Our starting design is a nanobody of 121 residues, and its target is the cat DNA-editing enzyme APOBEC-3Ca. At the outset, the modelled nanobody has no dependable way of sitting on the target. All the structures and binding effects we discuss are computed, not measured.

Here is the target: MEPWRPSPRNPMDRIDPNTFRFHFPNLLYASGRKLCYLCFQVETEDYFSCDDSDRGVFRNKVHPWARCHAEQCFLSWFRDQYPYRDEYYNVTWFLSWSPCPTCAEEVVEFLEEYRNLTLSIFTSRLYYFWDPNYQEGLCKLWDAGVQLDIMSCDDFKHCWDNFVDHKGMRFQRRNLLKDYDFLAAELQEILR

And here is the starting nanobody: QVQLVESGGGVVQPGRSLRLSCAASGFTFITNLMGWYRQAPGKQRELVASIRGAGGKTNYADSVKGRFTISRDNSKNTMYLQMNSLKPEDTAVYYCAKLNFRYGSVSPAYWGQGTQVTVSS

Co-folded model of the target and the binder:
């Protein structure tokens, strides 16, 4: 009964608290966490406005007929939702895994096309941080002007409040900040 | 490494003009959000003006709108602040900064050593 279906292109509003707690901890090594979550915030005003713009969550699509990294899903969605090139956009990504080389290159190409956009990436973990190709991808993002940081306590609290359907559960940061210092140092070494 | 070097400060009379320059190196200048901060004696640093890499959109603090103009020359990796109609309350150390966005706000990631601007009769 499951006929061919195209992959969904609309973002989710929020993620389950247990999913967030499983996928977003700062871990140096996290084998078994195959899904990548991307929480985004698009703001159409500069920093003097309190306007909230669009927020949402993408994840990797794992479907027999369509596959899409969370980054690619966002880029496709953004093209459809924000066609105007004379508007200025501040885009923030909160990633459970930093971009792979292919996604890094696609983001750089996208930013060359959309010169009215600033992208900031806060990542929980560094995907294949020891691999020179993955390191080069991050450097290309940095060279393109993308802010790159490891998610810290304030970032986790922000995500908990705005992207997690916590249903009154208490925010607990202890298990989220396990390897932050190592990840931050490694990112700094990669971007030197 | 990121380096930001300010120049062009000095002592001027009220109503006069100064142009500050910031030479940037160690990062891809053309794609980055840049700004000027100032710190008056006994006060905290405050953002005065910012300029985006893409599209060159500018933003100003209310206290300087209409008097100050931020600009950039991407071929020279240099940002400028043209300060017209200077007032004594503009007296401060002015800092060039490479900025980060953090969901609805900006913050300095790196900044230079600063250049003194003094407006007095």
């Amino acid at each position: 009964m499951e006929p061919w279906r195209p992959s969904p292109r609309n973002p989710m509003d929020r993620i389950d608290p247990n999913t967030f707690r499983f996928h977003f901890p700062n871990l140096l090594y996290a084998s078994g966490r195959k899904l990548c979550y991307l929480c985004f915030q698009v703001e159409t005003e500069d920093y003097f406005s309190c306007d909230d713009s669009d927020r949402g969550v993408f994840r990797n699509k794992v479907h027999p007929w369509a596959r899409c990294h969370a980054e690619q899903c966002f880029l496709s969605w953004f093209r459809d939702q924000y066609p105007y090139r004379d508007e200025y956009y501040n885009v923030t990504w909160f990633l459970s895994w930093s971009p792979c080389p292919t996604c890094a290159e696609e983001v750089v190409e996208f930013l060359e096309e959309y010169r009215n956009l600033t992208l900031s990436i806060f990542t929980s973990r560094l995907y294949y941080f020891w691999d020179p190709n993955y390191q080069e991808g991050l450097c290309k993002l940095w060279d393109a002007g993308v802010q790159l940081d490891i998610m810290s306590c304030d970032d986790f609290k922000h995500c908990w409040d705005n992207f997690v359907d916590h249903k009154g559960m208490r925010f607990q940061r202890r298990n989220l900040l396990k390897d932050y210092d190592f990840l931050a140092a490694e990112l700094q070494e990669i971007l030197r | 490494q990121v380096q930001l070097v300010e120049s062009g400060g000095g002592v001027v009379q009220p109503g006069r003009s100064l142009r500050l320059s910031c030479a940037a190196s160690g990062f891809t200048f053309i794609t980055n959000l840049m700004g000027w901060y100032r710190q008056a004696p006994g006060k905290q640093r405050e953002l005065v003006a910012s300029i985006r890499g893409a599209g060159g959109k500018t933003n100003y603090a209310d206290s300087v709108k209409g008097r100050f103009t931020i600009s950039r020359d991407n071929s020279k990796n240099t940002m400028y602040l043209q300060m017209n109609s200077l007032k004594p309350e503009d007296t401060a150390v002015y800092y060039c900064a490479k900025l980060n966005f953090r969901y609805g706000s900006v913050s300095p990631a790196y900044w230079g050593q600063g250049t003194q601007v003094t407006v007095s009769s």

Residues are numbered sequentially along each chain, without an antibody scheme. The nanobody's binding loops are CDR1, CDR2 and CDR3.

## K98Y and V106F

We begin in the binder's CDR3 with K98Y and V106F. Without a settled pose, neither old residue has contacts we can trust. The complex with this variant is predicted to be tighter than with the starting design, so both replacements go forward.

A pose now emerges, in which binder F106 rests against N90 on a target strand, while Y98 finds no lasting partner. The larger ring may supply useful packing, but we cannot divide the credit between the replacements.

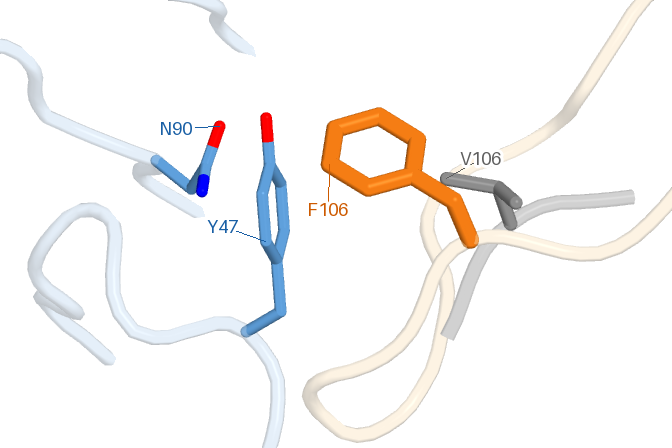
V106F near target Y47 and N90, with the old side chain gray, the new one orange and target residues blue. In every panel, a dashed line is a polar contact in that particular model; the text goes by what most predictions agree on, which may be fewer bonds.

## T31Y, K57R and F106L

Next come T31Y, K57R and F106L. Binder T31, in CDR1, hydrogen-bonds to the backbone of target G145. K57, in CDR2, forms a salt bridge with target E45 and touches Y88, and F106 meets target N90. Basically, this combination pushes predicted binding downward, and we leave it behind.

The pose becomes uncertain. Tyrosine may be too bulky so near the target's backbone, though either of the other replacements could be responsible.

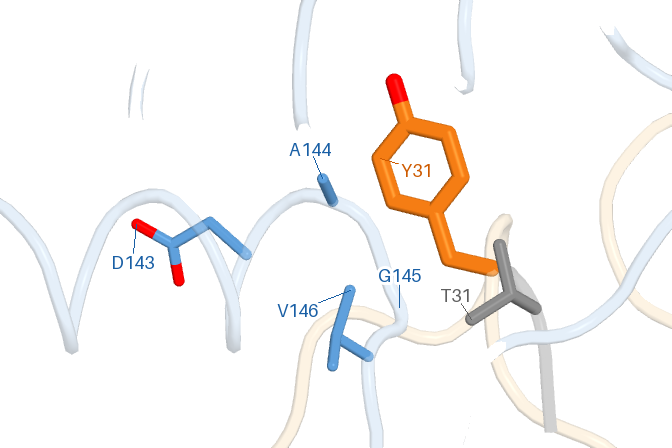
T31Y beside target D143, A144, G145 and V146.

## T28H, R102Q and F106E

Let's talk about T28H, R102Q and F106E. Binder T28 lies against target D143, and F106 against N90. R102, in CDR3, leans on target F122 and pairs with D155. Together the replacements badly hurt predicted binding, so they are dropped.

No reliable pose remains. The variant removes a positive charge and adds a negative one, which probably suits this acidic surface poorly.

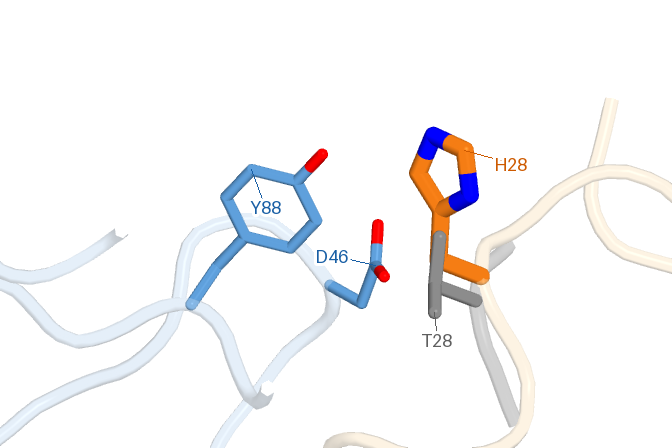
T28H with target D46 and Y88, the old binder overlaid on the new pose.

## I30E, G55D and F106V

Now take I30E, G55D and F106V. Binder I30 grazes target D143, G55 skims Y88, R115 and N116, and F106 sits on N90. The modelled complex is about as tight as with the best design so far, which we keep.

Yet the nanobody shifts. D55 meets target Y88, V106 meets Y47, and E30 has no stable partner. Binder L33, L47 and S50 pick up contacts around target Y47 and F48, while R52 loses its hydrogen bonds and K57 its salt bridge. The gains and losses may cancel.

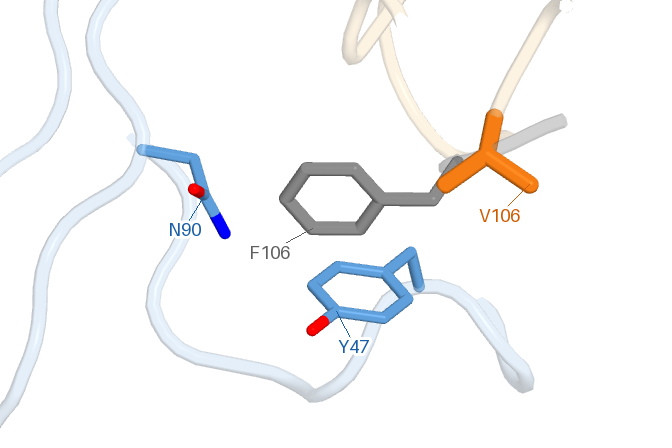
F106V with target Y47 and N90.

## T31L

Here the only replacement is T31L, at the CDR1 threonine that hydrogen-bonds to the backbone of target G145. It pushes computed binding downward, so threonine stays.

The nanobody can no longer be placed with confidence. Leucine is larger and has no hydroxyl, so this version of the interface may depend on that bond or on a compact side chain.

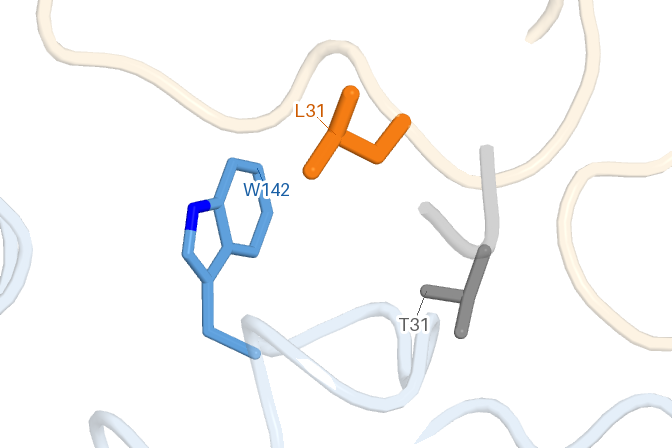
T31L with target W142, the old binder overlaid on the new pose.

## F101H

Let's turn to F101H in CDR3. The phenylalanine lies against target E43 and N90, and its backbone hydrogen-bonds to Q147. The replacement is predicted to hurt binding, and we discard it.

The pose is again unsettled. Histidine is aromatic too, but smaller and more polar, and it probably covers these target strands less well.

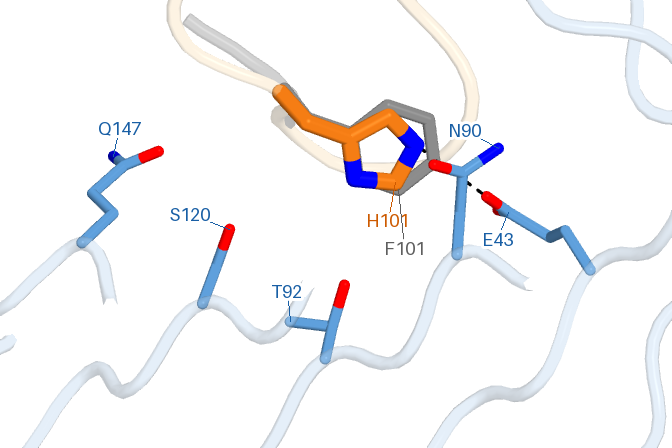
F101H among target E43, N90, T92, S120 and Q147.

## R52L and F106L

This variant combines R52L and F106L. Binder R52, in CDR2, forms a salt bridge with target E45, rests on Y88 and hydrogen-bonds to N90 and T118. F106 also touches N90. The complex is predicted to be looser than with the best design so far, so neither is kept.

There is no trustworthy pose to inspect. Leucine cannot reproduce arginine's polar interactions, a plausible cause, although F106L may contribute.

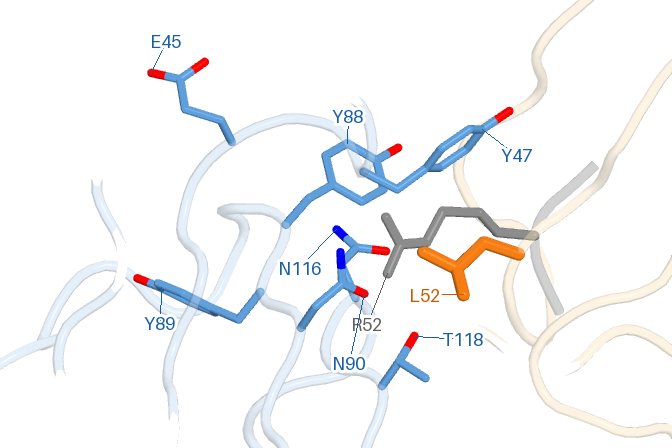
R52L near target E45, Y88, N90 and T118.

## F27R, Y103L and G104M

Consider F27R, Y103L and G104M. Binder F27 only brushes target W142, as G104 does E43 and F48. Y103 lies along a target helix at D154, D155 and H158, hydrogen-bonding to the aspartates. In effect, these replacements leave predicted binding about where it was, and we do not adopt them.

L103 retains only the contact with target H158. However, R27 reaches target C139, W142, L191 and R192, adding hydrogen bonds, and M104 meets E43 and C50. These gains may compensate for losing the tyrosine.

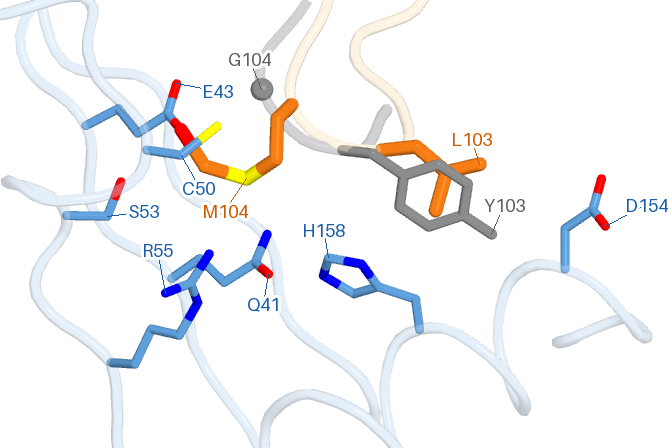
Y103L and G104M with target residues including E43, C50, D154 and H158.

## N59V

Let's look at N59V, where the binder's CDR2 makes only glancing contact with target E45 and Y47. It makes no appreciable difference to modelled binding, so asparagine stays.

Valine has no persistent target contact, suggesting a peripheral position. CDR1 gains contacts, including with target W142 and D143, but these bring no evident benefit.

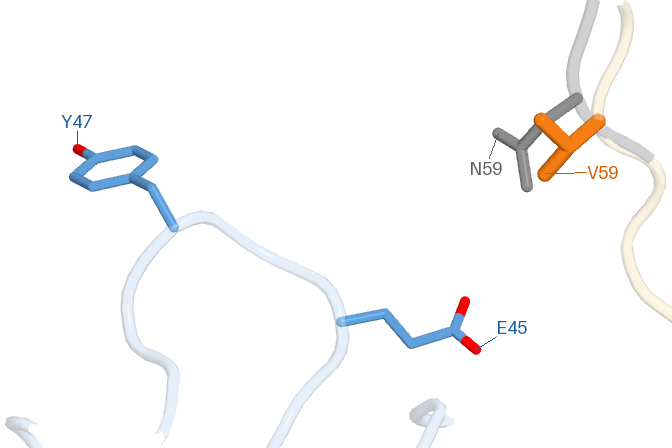
N59V near target E45 and Y47.

## R52K, F101S and G104Y

Now we have R52K, F101S and G104Y. Binder R52 engages target E45, Y88, N90 and T118, F101 covers E43 and N90, and G104 just reaches E43 and F48. The predicted complex is far looser than with the best design so far, and the variant is set aside.

No convincing pose is found. Lysine preserves charge but not arginine's hydrogen-bonding geometry, serine removes a ring, and tyrosine adds bulk. Any of these could matter.

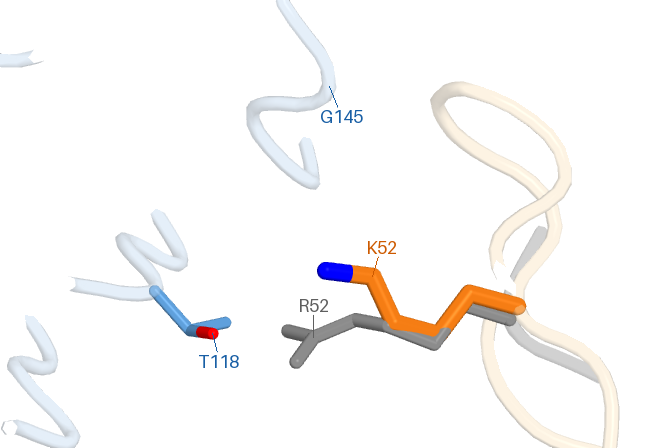
R52K with target T118 and G145, the old binder overlaid on the new pose.

## A54P, G55D and Y98K

Next are A54P and G55D in CDR2, with Y98K in CDR3. Binder A54 and G55 sit lightly near target R115 and N116, with G55 also near Y88, and Y98 has no regular partner. This combination pushes predicted binding sharply upward and becomes the best design so far.

P54 now nestles against target Y88 and R115, D55 also meets Y88, and the restored K98 grazes W142. CDR1 adds contacts with target W142, D143 and A144, although R52 gives up its hydrogen bonds to N90 and T118. Proline may stiffen CDR2 in a useful shape, but no variant isolates it.

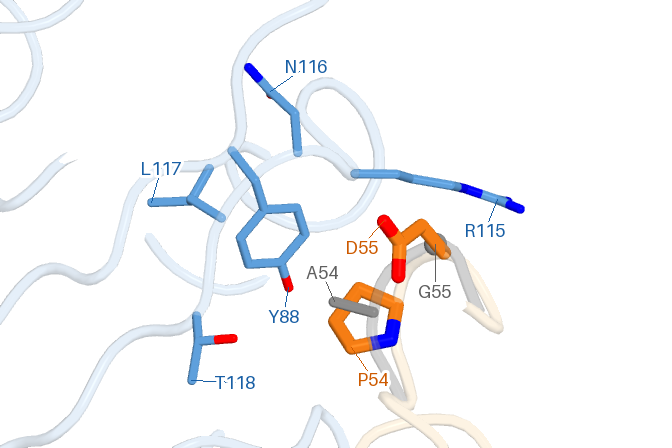
A54P and G55D with target Y88 and R115 through T118.

## F101M

Let's talk about F101M on this new background. Binder F101 still covers target E43 and N90, with its backbone bonded to Q147. The replacement severely hurts computed binding, so phenylalanine stays.

The pose loses its definition. Methionine is hydrophobic but flexible, and together with the histidine result, this suggests the site prefers a flat, nonpolar ring.

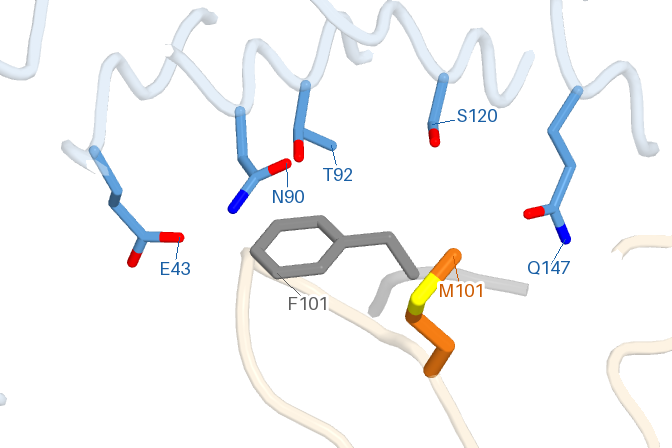
F101M among target E43, N90, T92, S120 and Q147.

## T31L on the current design

We return to T31L. Binder T31 now hydrogen-bonds to the backbone of target D143 and G145 and touches A144. The complex is expected to be about as tight as with the best design so far, which stands.

Leucine fits against target A144 and G145. Binder Q1 gains contacts with target Q188 and R192, while F106 leaves N90. The same replacement was unfavorable earlier, so the improved interface may now be able to spare threonine's hydrogen bonds.

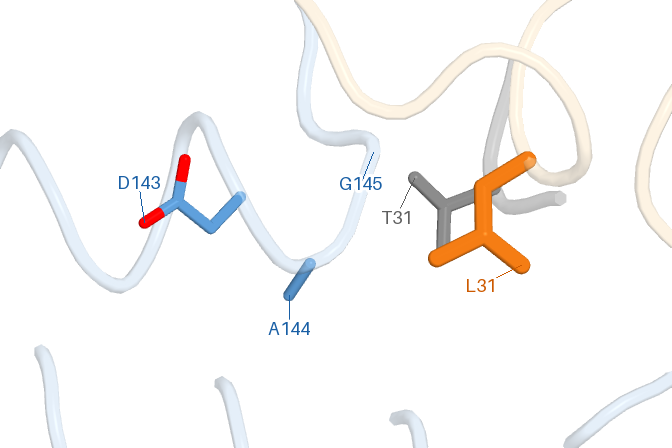
T31L beside target D143, A144 and G145.

## R52Q and G104S

Take R52Q with G104S. Binder R52 pairs with target E45 and leans on Y88, while G104 hardly reaches E43. Basically, the pair drives predicted binding steeply downward, and we keep neither.

The nanobody's placement becomes unreliable. Neutral glutamine cannot form the salt bridge, which is a likely cause, though losing glycine's flexibility could also matter.

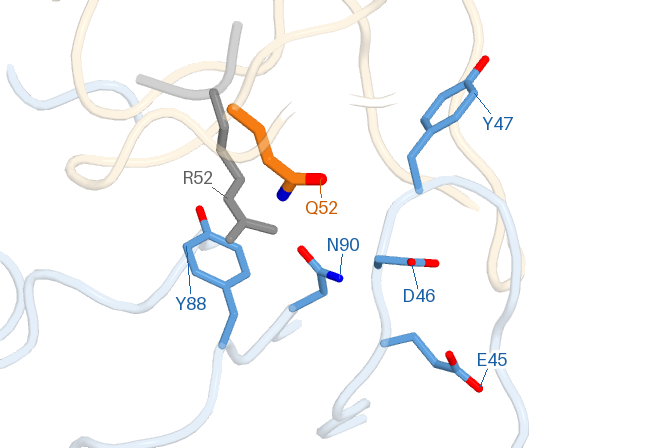
R52Q near target E45, D46, Y47, Y88 and N90.

## T31S

Let's consider T31S, at the binder threonine that holds target D143 through G145. It leaves predicted binding essentially unchanged, so we retain threonine.

Serine makes only faint contact with that stretch. Meanwhile, binder R52 switches its salt bridge from target E45 to D46, and binder L47 meets target F48. The interface seems able to adjust around a lighter contact here.

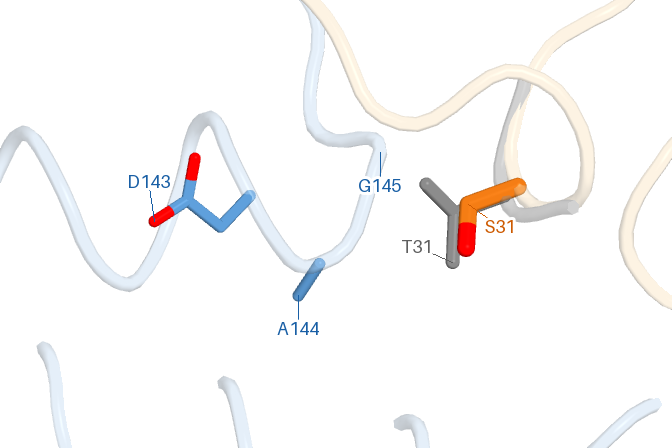
T31S beside target D143, A144 and G145.

## N100V

Now for N100V in CDR3, where the asparagine rests against target Q147. The complex with this variant is predicted to be tighter than with the best design so far, and we carry it forward.

Valine keeps that contact. Binder K98 now hydrogen-bonds to target Q147, the F101 backbone bond moves from Q147 to target S120, and F106 reaches T118. The branched side chain may shape the loop to fit these strands better.

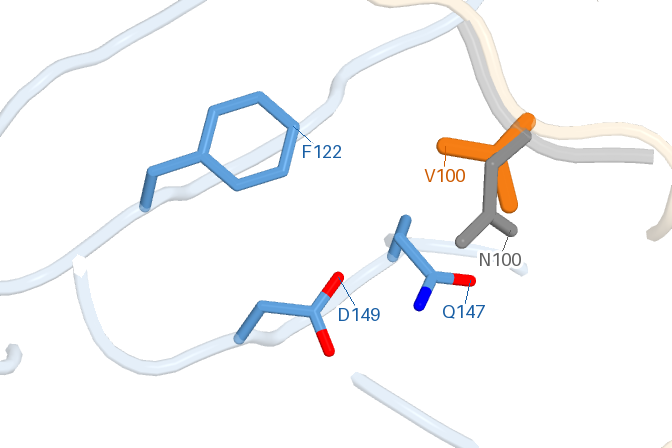
N100V with target F122, Q147 and D149.

## What this target wants

The best design overall carries A54P, G55D, N100V and V106F. It has a confidently modelled interface and is predicted to bind far better than the start.

Its sequence is: QVQLVESGGGVVQPGRSLRLSCAASGFTFITNLMGWYRQAPGKQRELVASIRGPDGKTNYADSVKGRFTISRDNSKNTMYLQMNSLKPEDTAVYYCAKLVFRYGSFSPAYWGQGTQVTVSS

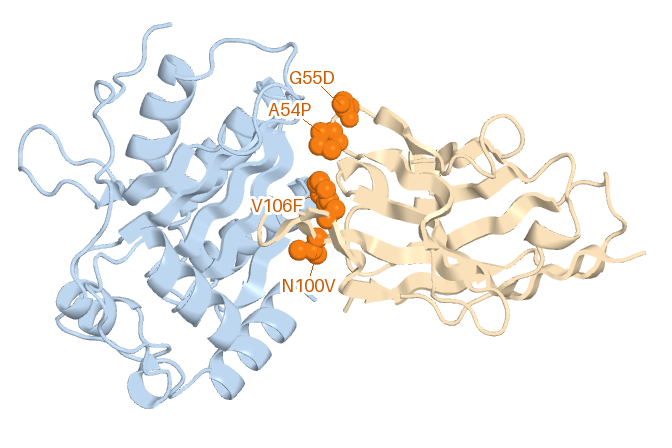
The whole final complex, with the target pale blue, the binder pale orange and side chains that differ from the start as orange spheres.

The predictions favor a CDR3 that spreads across the target's strands. The clearest preferences are phenylalanine at binder position 101, over target E43 and N90, and valine at 100, beside Q147. Nearby, positive R102 pairs with target D149 and D155, Y103 bonds to the helix at D154 and D155, K98 bonds to Q147, and F106 covers N90 and T118. Those binder positions change only in combinations, so their individual value is less certain.

In CDR2, the predictions favor arginine at 52, facing target E45, with P54 and D55 against Y88. CDR1 follows target W142 through G145, where binder T31 is the safe choice, although leucine and serine are tolerated once the rest of the interface improves.

What they advise against is histidine or methionine at 101, and combinations that take away R52 or R102 opposite the target's acidic side chains.